Target, an acetyltransferase from Vibrionales (possibly a single domain of it): MEIVQEIDVSELHHKAIEALRNQAFPDSQVSRSYFKQLPHMRALHFQGEQLVGYLGLDYRVVSVGEEIHKVLGVIDFCVDERLCCLIR

Starting design, an 85-residue minibinder: GEEEFIVVDVDELSDEEIEEVIEEAAKKGKIIIFKFKDGSKLIMYIDENGNVFFAVLFPNEEQIERKVEVVFEFGIKFKIKNEIQ

This is the structural model for those sequences.
């Protein structure tokens, strides 16, 4: 499992992410590796050379009362169906 | 109910026990809070349609990989069980 800053995401990673996202979200297919906004980081889960798991990570700042907290949001969490067979 | 959260100390439960908590939370529409020793927390929410959402509270750079590993491990297992239903 690799966590990659957005600025360091390669074109090969973008294409692999696009393919996995479009498989996982057939009703929201796009010709890019993200839906609406680029995340701050990508988490990539490979088995060999195959990307089988993906999620984006976004920092947000929220207030709870008068306190300000950092939150790391998980977006577009998707997995390859073949990973289901391996976990079985 | 007034209890909206189920709190799990991730280091004190087996994987099977954590999976049972996730299934119970999904049935009751409750949020799961995974507590880590470093003080960070992973929130898991499963809506009525089976959509899974995660967020990390109080993140720090040294511990992000561990939280993402928990997301993949238990998020994957939950998605598999939902597809078999």

The structures and binding effects described here were all predicted, and none was measured. The site had two parts. The binder's fourth strand and the following loop ran along the target's Lys70 to Val74, held by backbone hydrogen bonds. The binder's second helix covered a largely hydrophobic surface that included the target's Met1, Ile3, Leu55, Phe77 and Val79. Each design was compared with the incumbent, the best so far.

The first replacement was lysine 77 to glycine, in the binder's helix, where the lysine only grazed the target's Ile87. With glycine introduced, predicted affinity held about steady, and the starting design remained the incumbent. Gly77 made no lasting contact, but there had apparently been little to lose.

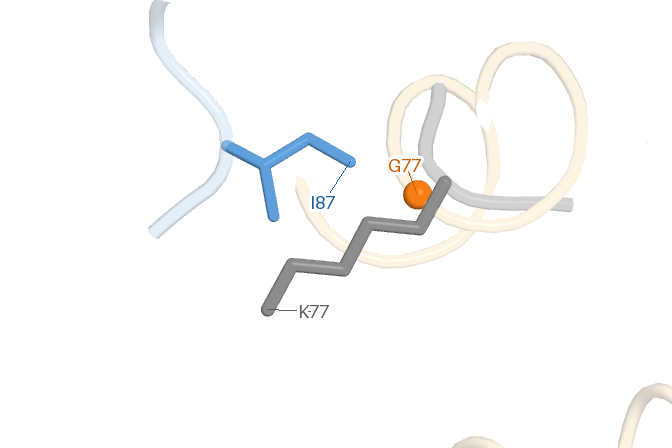
Lysine 77 to glycine near the target's Ile87, with the old side chain gray, the new one orange and target residues blue. These views use one predicted model apiece and draw its polar contacts as dashes; the text follows the consensus of the predictions, so the two can differ.

Next door, isoleucine 76 to glycine removed a side chain that rested on the target's Val79, Leu83 and Ile87. Here modelled binding got worse. The binder could not be placed with confidence, probably because glycine left that hydrophobic patch uncovered.

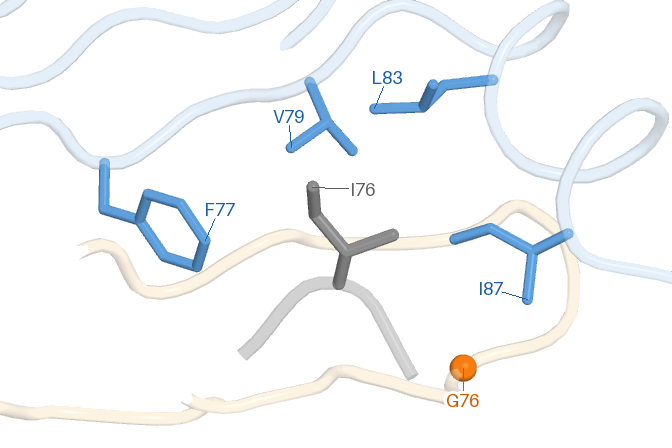
Isoleucine 76 to glycine, laid onto the earlier pose, with the target's Phe77, Val79, Leu83 and Ile87.

Isoleucine 80 to valine shortened a helix residue that touched the target's Cys84 and Ile87. This binder was predicted to rank below the incumbent. No reliable pose emerged, so the contacts offered no explanation.

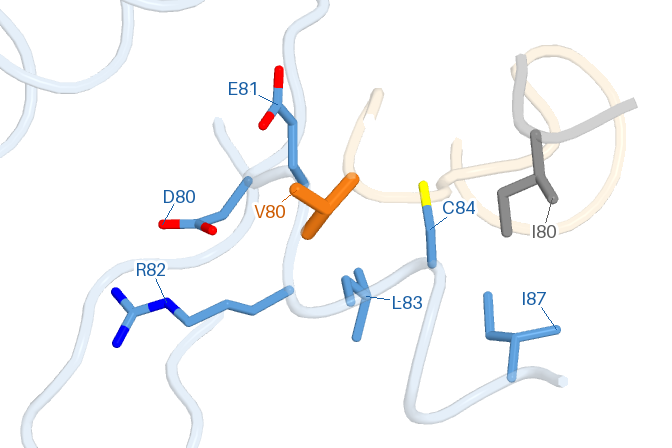
Isoleucine 80 to valine, laid onto the earlier pose, with the target's Leu83, Cys84 and Ile87.

The next design combined valine 56 to glutamine, leucine 57 to isoleucine and phenylalanine 58 to tyrosine. The old residues lay against the target's Leu72, Val71 and His69 respectively, and positions 56 and 58 also made backbone hydrogen bonds. With all three introduced, computed affinity fell. The pose became uncertain. Added polarity may have disturbed the strand pairing, though no replacement could be singled out.

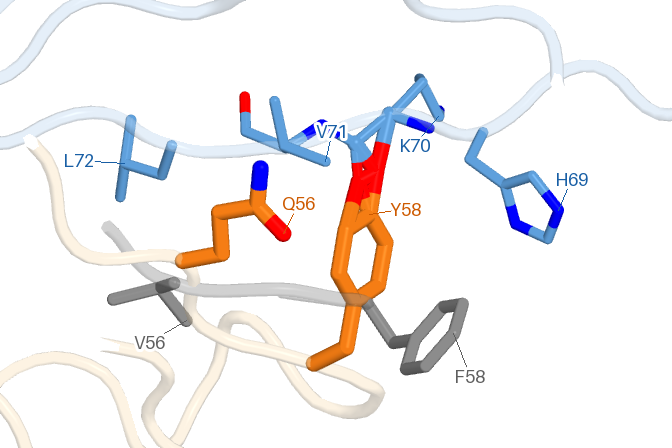
Valine 56 to glutamine and phenylalanine 58 to tyrosine beside the target's His69 to Leu72.

Glutamate 65 to glutamine, glutamate 69 to glutamine and phenylalanine 72 to alanine came together in the helix. Both glutamates touched the target's Met1, while the ring sat among its Ala43, His45, Gly53, Tyr54, Leu55 and Phe77. For this set, predicted binding got far worse. No dependable pose remained. Emptying the ring's pocket was a plausible cause, but two negative charges had also gone.

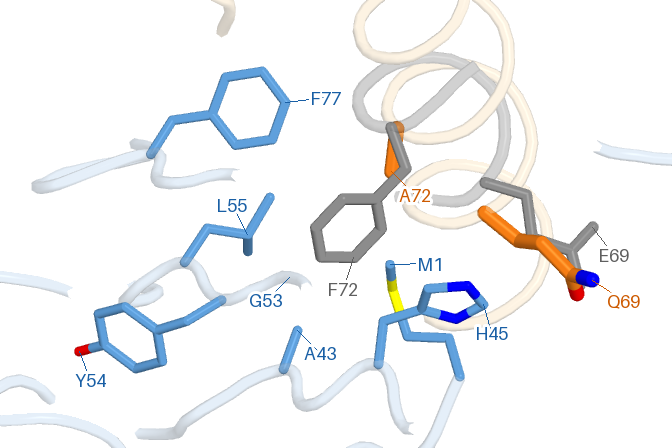
Phenylalanine 72 to alanine and glutamate 69 to glutamine, with the target's Met1, His45, Leu55 and Phe77.

Valine 56 to isoleucine enlarged a strand residue that contacted the target's Leu72 through both backbone and side chain. The binder was expected to rank above the incumbent, and took its place. Ile56 kept only the backbone bond. The binder's Phe58 gained packing on the target's Tyr59, Lys70 and Val71, while the binder's Leu57 left Val71. Isoleucine, branched like valine, suits a strand, and its extra bulk may have helped by reseating its neighbors.

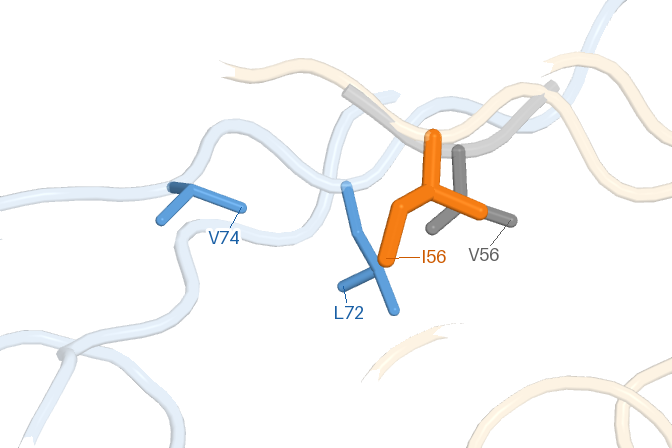
Valine 56 to isoleucine beside the target's Leu72 and Val74.

On that background came aspartate 38 to serine, phenylalanine 54 to tryptophan and glutamate 65 to lysine. The aspartate had no steady target contact, the phenylalanine packed on and backbone-bonded to the target's Val74, and the glutamate touched its Ile3. With these introduced, modelled affinity fell. Trp54 preserved the Val74 contacts and Lys65 hydrogen-bonded to the backbone of the target's Met1, but the binder's Phe58 lost its recently gained packing. The cause could not be isolated.

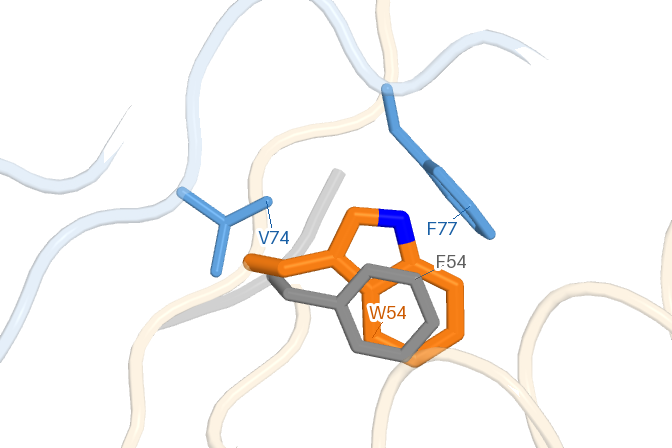
Phenylalanine 54 to tryptophan with the target's Val74 and Phe77.

Isoleucine 76 to methionine revisited a helix position that now leaned on the target's Val79. Predicted binding stayed about where it was, and the incumbent stood. Met76 also reached the target's Cys84 and Ile87, which suggested that hydrophobic cover mattered here but extra reach added little.

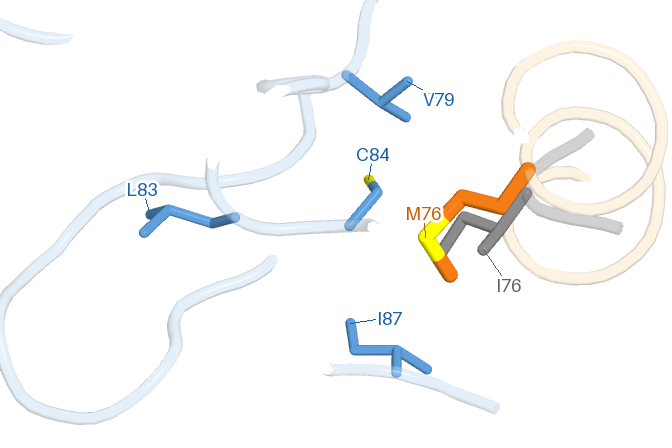
Isoleucine 76 to methionine with the target's Val79, Leu83, Cys84 and Ile87.

Glutamate 69 to phenylalanine put a ring where the acid had lain against the target's Met1. The design was computed to rank below the incumbent. Phe69 still touched Met1, but the binder's Val71 and Lys79 lost packing on the target's Val74 and Phe77 respectively. Losing the charge may have unsettled the helix.

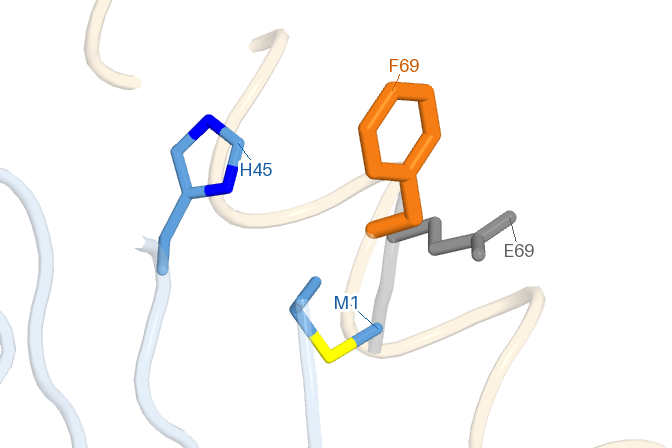
Glutamate 69 to phenylalanine with the target's Met1 and His45.

Proline 59 to lysine altered the binder's loop at a point that only brushed the target's Lys70. With lysine introduced, predicted affinity fell sharply. The binder had no trustworthy placement. Proline's rigidity had probably shaped the loop, and a positive charge near Lys70 may also have been unwelcome.

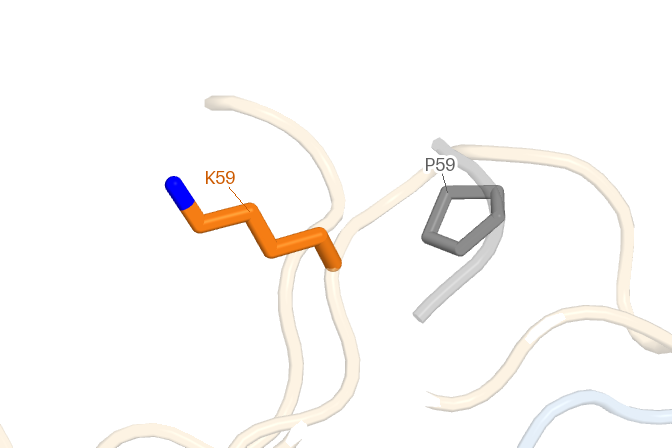
Proline 59 to lysine, laid onto the earlier pose.

Phenylalanine 58 to tyrosine was then made alone. The old ring packed on the target's Tyr59, Lys70, Val71 and Leu72, and its backbone bonded to Lys70. Modelled binding got far worse. The pose shifted, Tyr58 held no steady contact, and the binder's Phe72 lost the target's Met1 and Ala43. The position seemed to need a close fit that even a hydroxyl upset.

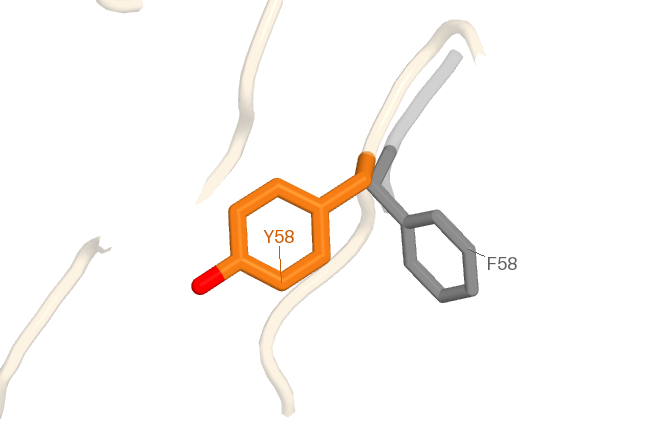
Phenylalanine 58 to tyrosine, with the old binder laid onto the new pose.

Alanine 55 to isoleucine, phenylalanine 58 to leucine and glutamate 65 to threonine followed. The alanine skimmed the target's Val71 and Leu72, the ring lay along that same strand, and the glutamate met the target's Ile3. This binder was predicted to rank far below the incumbent. Ile55 packed on Val71 and Leu72, but Leu58 and Thr65 made no stable contact. That fitted a need for phenylalanine at 58 without proving it.

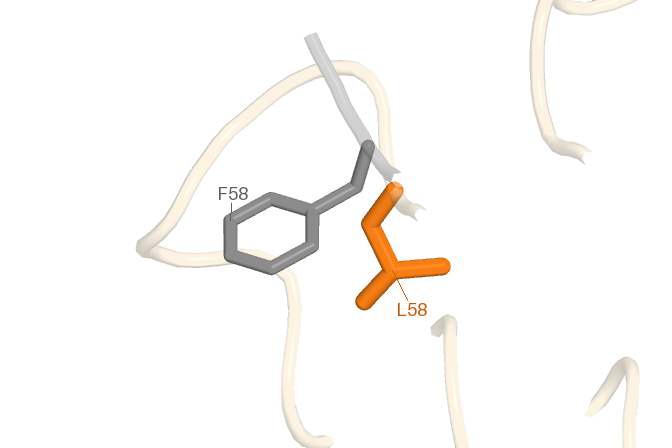
Phenylalanine 58 to leucine, with the old binder laid onto the new pose.

Another design carried isoleucine 43 to leucine, glutamate 61 to aspartate and isoleucine 80 to valine. The first had no steady target contact, the second hydrogen-bonded from the loop to the target's Tyr59, and the third touched its Ile87. With these introduced, computed affinity rose, and the design became the incumbent. Leu43 stayed out of contact, Asp61 kept Tyr59 and added a salt bridge to the target's Lys70, and Val80 settled on the target's Leu83 and Cys84. The salt bridge was a plausible contributor, especially as Val80 alone had fared worse on the starting design, but it was never tested separately.

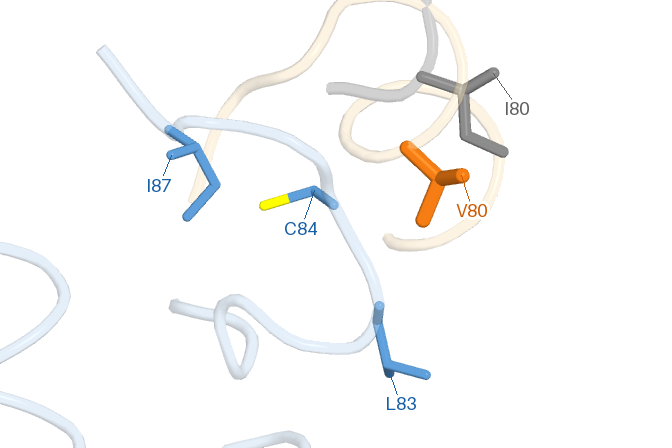
Isoleucine 80 to valine with the target's Leu83, Cys84 and Ile87.

In this new incumbent, isoleucine 64 to methionine changed a helix residue resting on the target's Leu72. Predicted binding got far worse. Met64 kept Leu72 and reached the target's Met41, but the binder's Leu57, Pro59 and Val71 each lost packing. The longer, more flexible chain may have fitted poorly where helix and strand met.

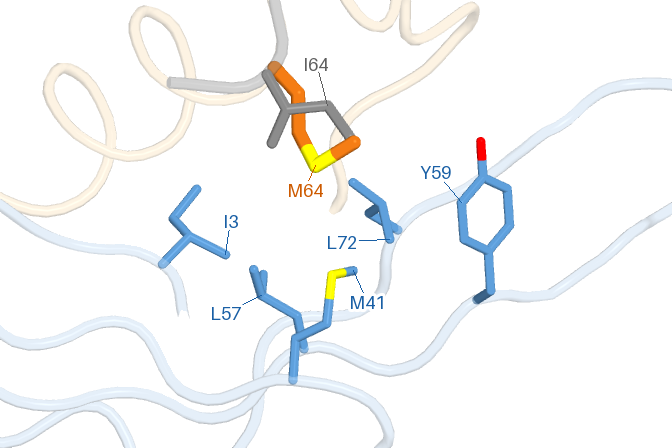
Isoleucine 64 to methionine among the target's Ile3, Met41, Leu57, Tyr59 and Leu72.

Alanine 55 to valine, glutamate 65 to lysine and glutamate 73 to lysine were combined next. The alanine lightly touched the target's Val71 and Leu72, Glu65 lay on its Met1 and Ile3, and Glu73 had no lasting contact. The binder was expected to rank far below the incumbent. Those contacts hardly changed, but the binder's Ile76 left the target's His45, and the binder's Gln85 left the target's Gln23 and Ala24. The charge reversals were possible causes.

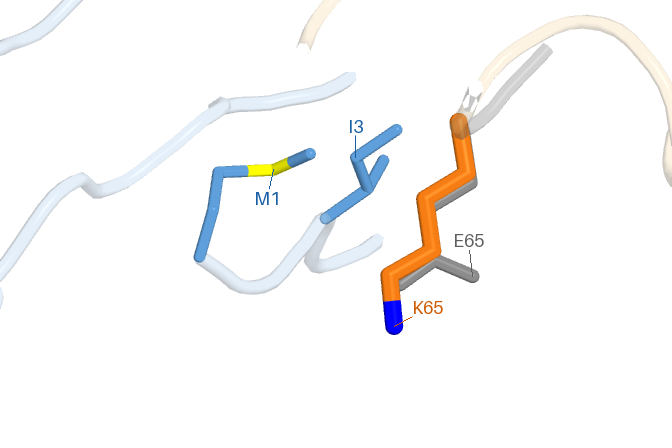
Glutamate 65 to lysine, one of three replacements, with the target's Met1 and Ile3.

Glutamate 69 to lysine reversed the charge of a residue touching the target's Met1. With lysine introduced, modelled affinity fell. Met1 stayed in contact, but the binder's Asp61 lost its hydrogen bond to the target's Tyr59. As with phenylalanine, touching Met1 was apparently not enough without the acid.

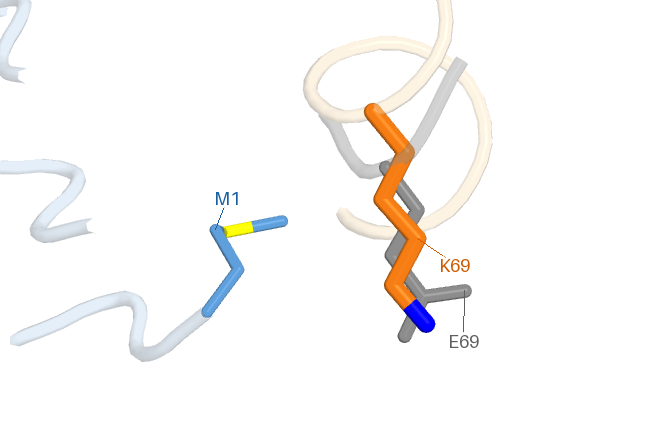
Glutamate 69 to lysine beside the target's Met1.

Glutamate 65 to lysine was then made by itself, where the acid packed on the target's Met1 and Ile3. Computed binding got far worse. Lys65 kept both contacts, while the binder's Ile76 and Lys79 loosened their hold on the target's Phe77. Local packing did not explain this, though the positive amino terminus at Met1 may have favored an acid.

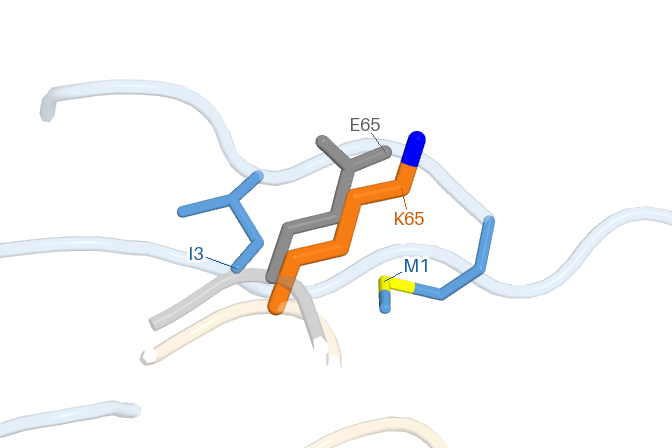
Glutamate 65 to lysine with the target's Met1 and Ile3.

Phenylalanine 54 to tryptophan and leucine 57 to isoleucine were added to glutamate 65 to lysine. The old residues touched, in turn, the target's Val74 and Phe77, its Val71, and its Met1 and Ile3. This binder was predicted to rank far below the incumbent. Trp54 kept Val74 but lost Phe77, and Ile57 only grazed the target's Lys70. Lys65 alone had done similar harm, so the other two could not be judged.

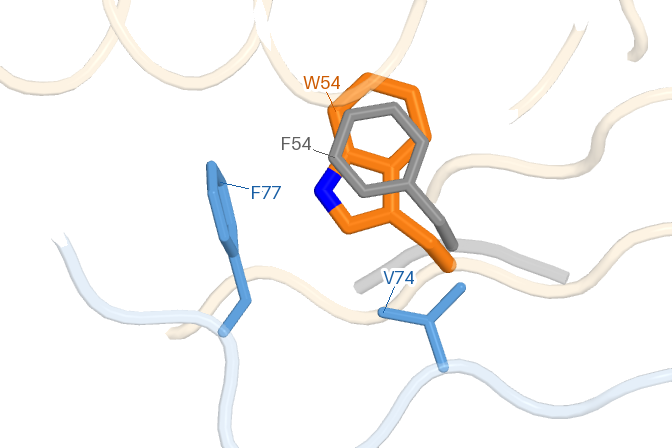
Phenylalanine 54 to tryptophan with the target's Val74 and Phe77.

The best design overall carried isoleucine 43 to leucine, valine 56 to isoleucine, glutamate 61 to aspartate and isoleucine 80 to valine. It had a confidently modelled interface and was predicted to bind far better than the start.

Final design: GEEEFIVVDVDELSDEEIEEVIEEAAKKGKIIIFKFKDGSKLLMYIDENGNVFFAILFPNDEQIERKVEVVFEFGIKFKVKNEIQ

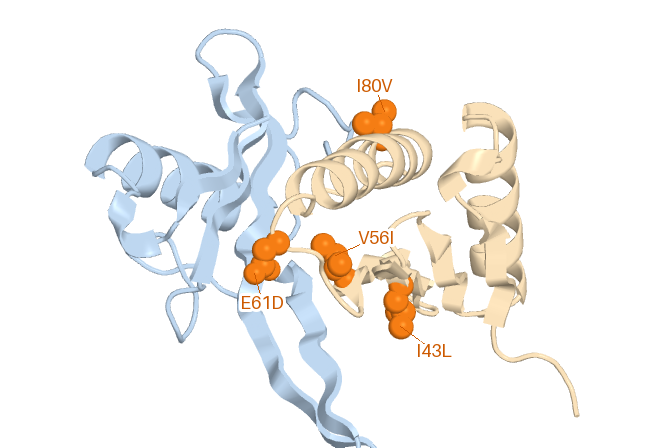
The whole final complex, target pale blue and binder pale orange, with side chains that differ from the start as orange spheres.

For this target, the predictions favored a binder strand and loop paired with its Lys70, Leu72 and Val74, using phenylalanine at binder positions 54 and 58, isoleucine at 56 and proline at 59. The best design also placed an aspartate at 61, by the target's Tyr59 and Lys70. On the binder's helix they favored isoleucine at 64, glutamates at 65 and 69 facing the target's Met1, and a sizeable hydrophobic residue at 76. Phenylalanine at 72 filled the main pocket, though it was never replaced alone. They argued against tyrosine at 58, lysine at 59, 65 or 69, methionine at 64, phenylalanine at 69 and glycine at 76.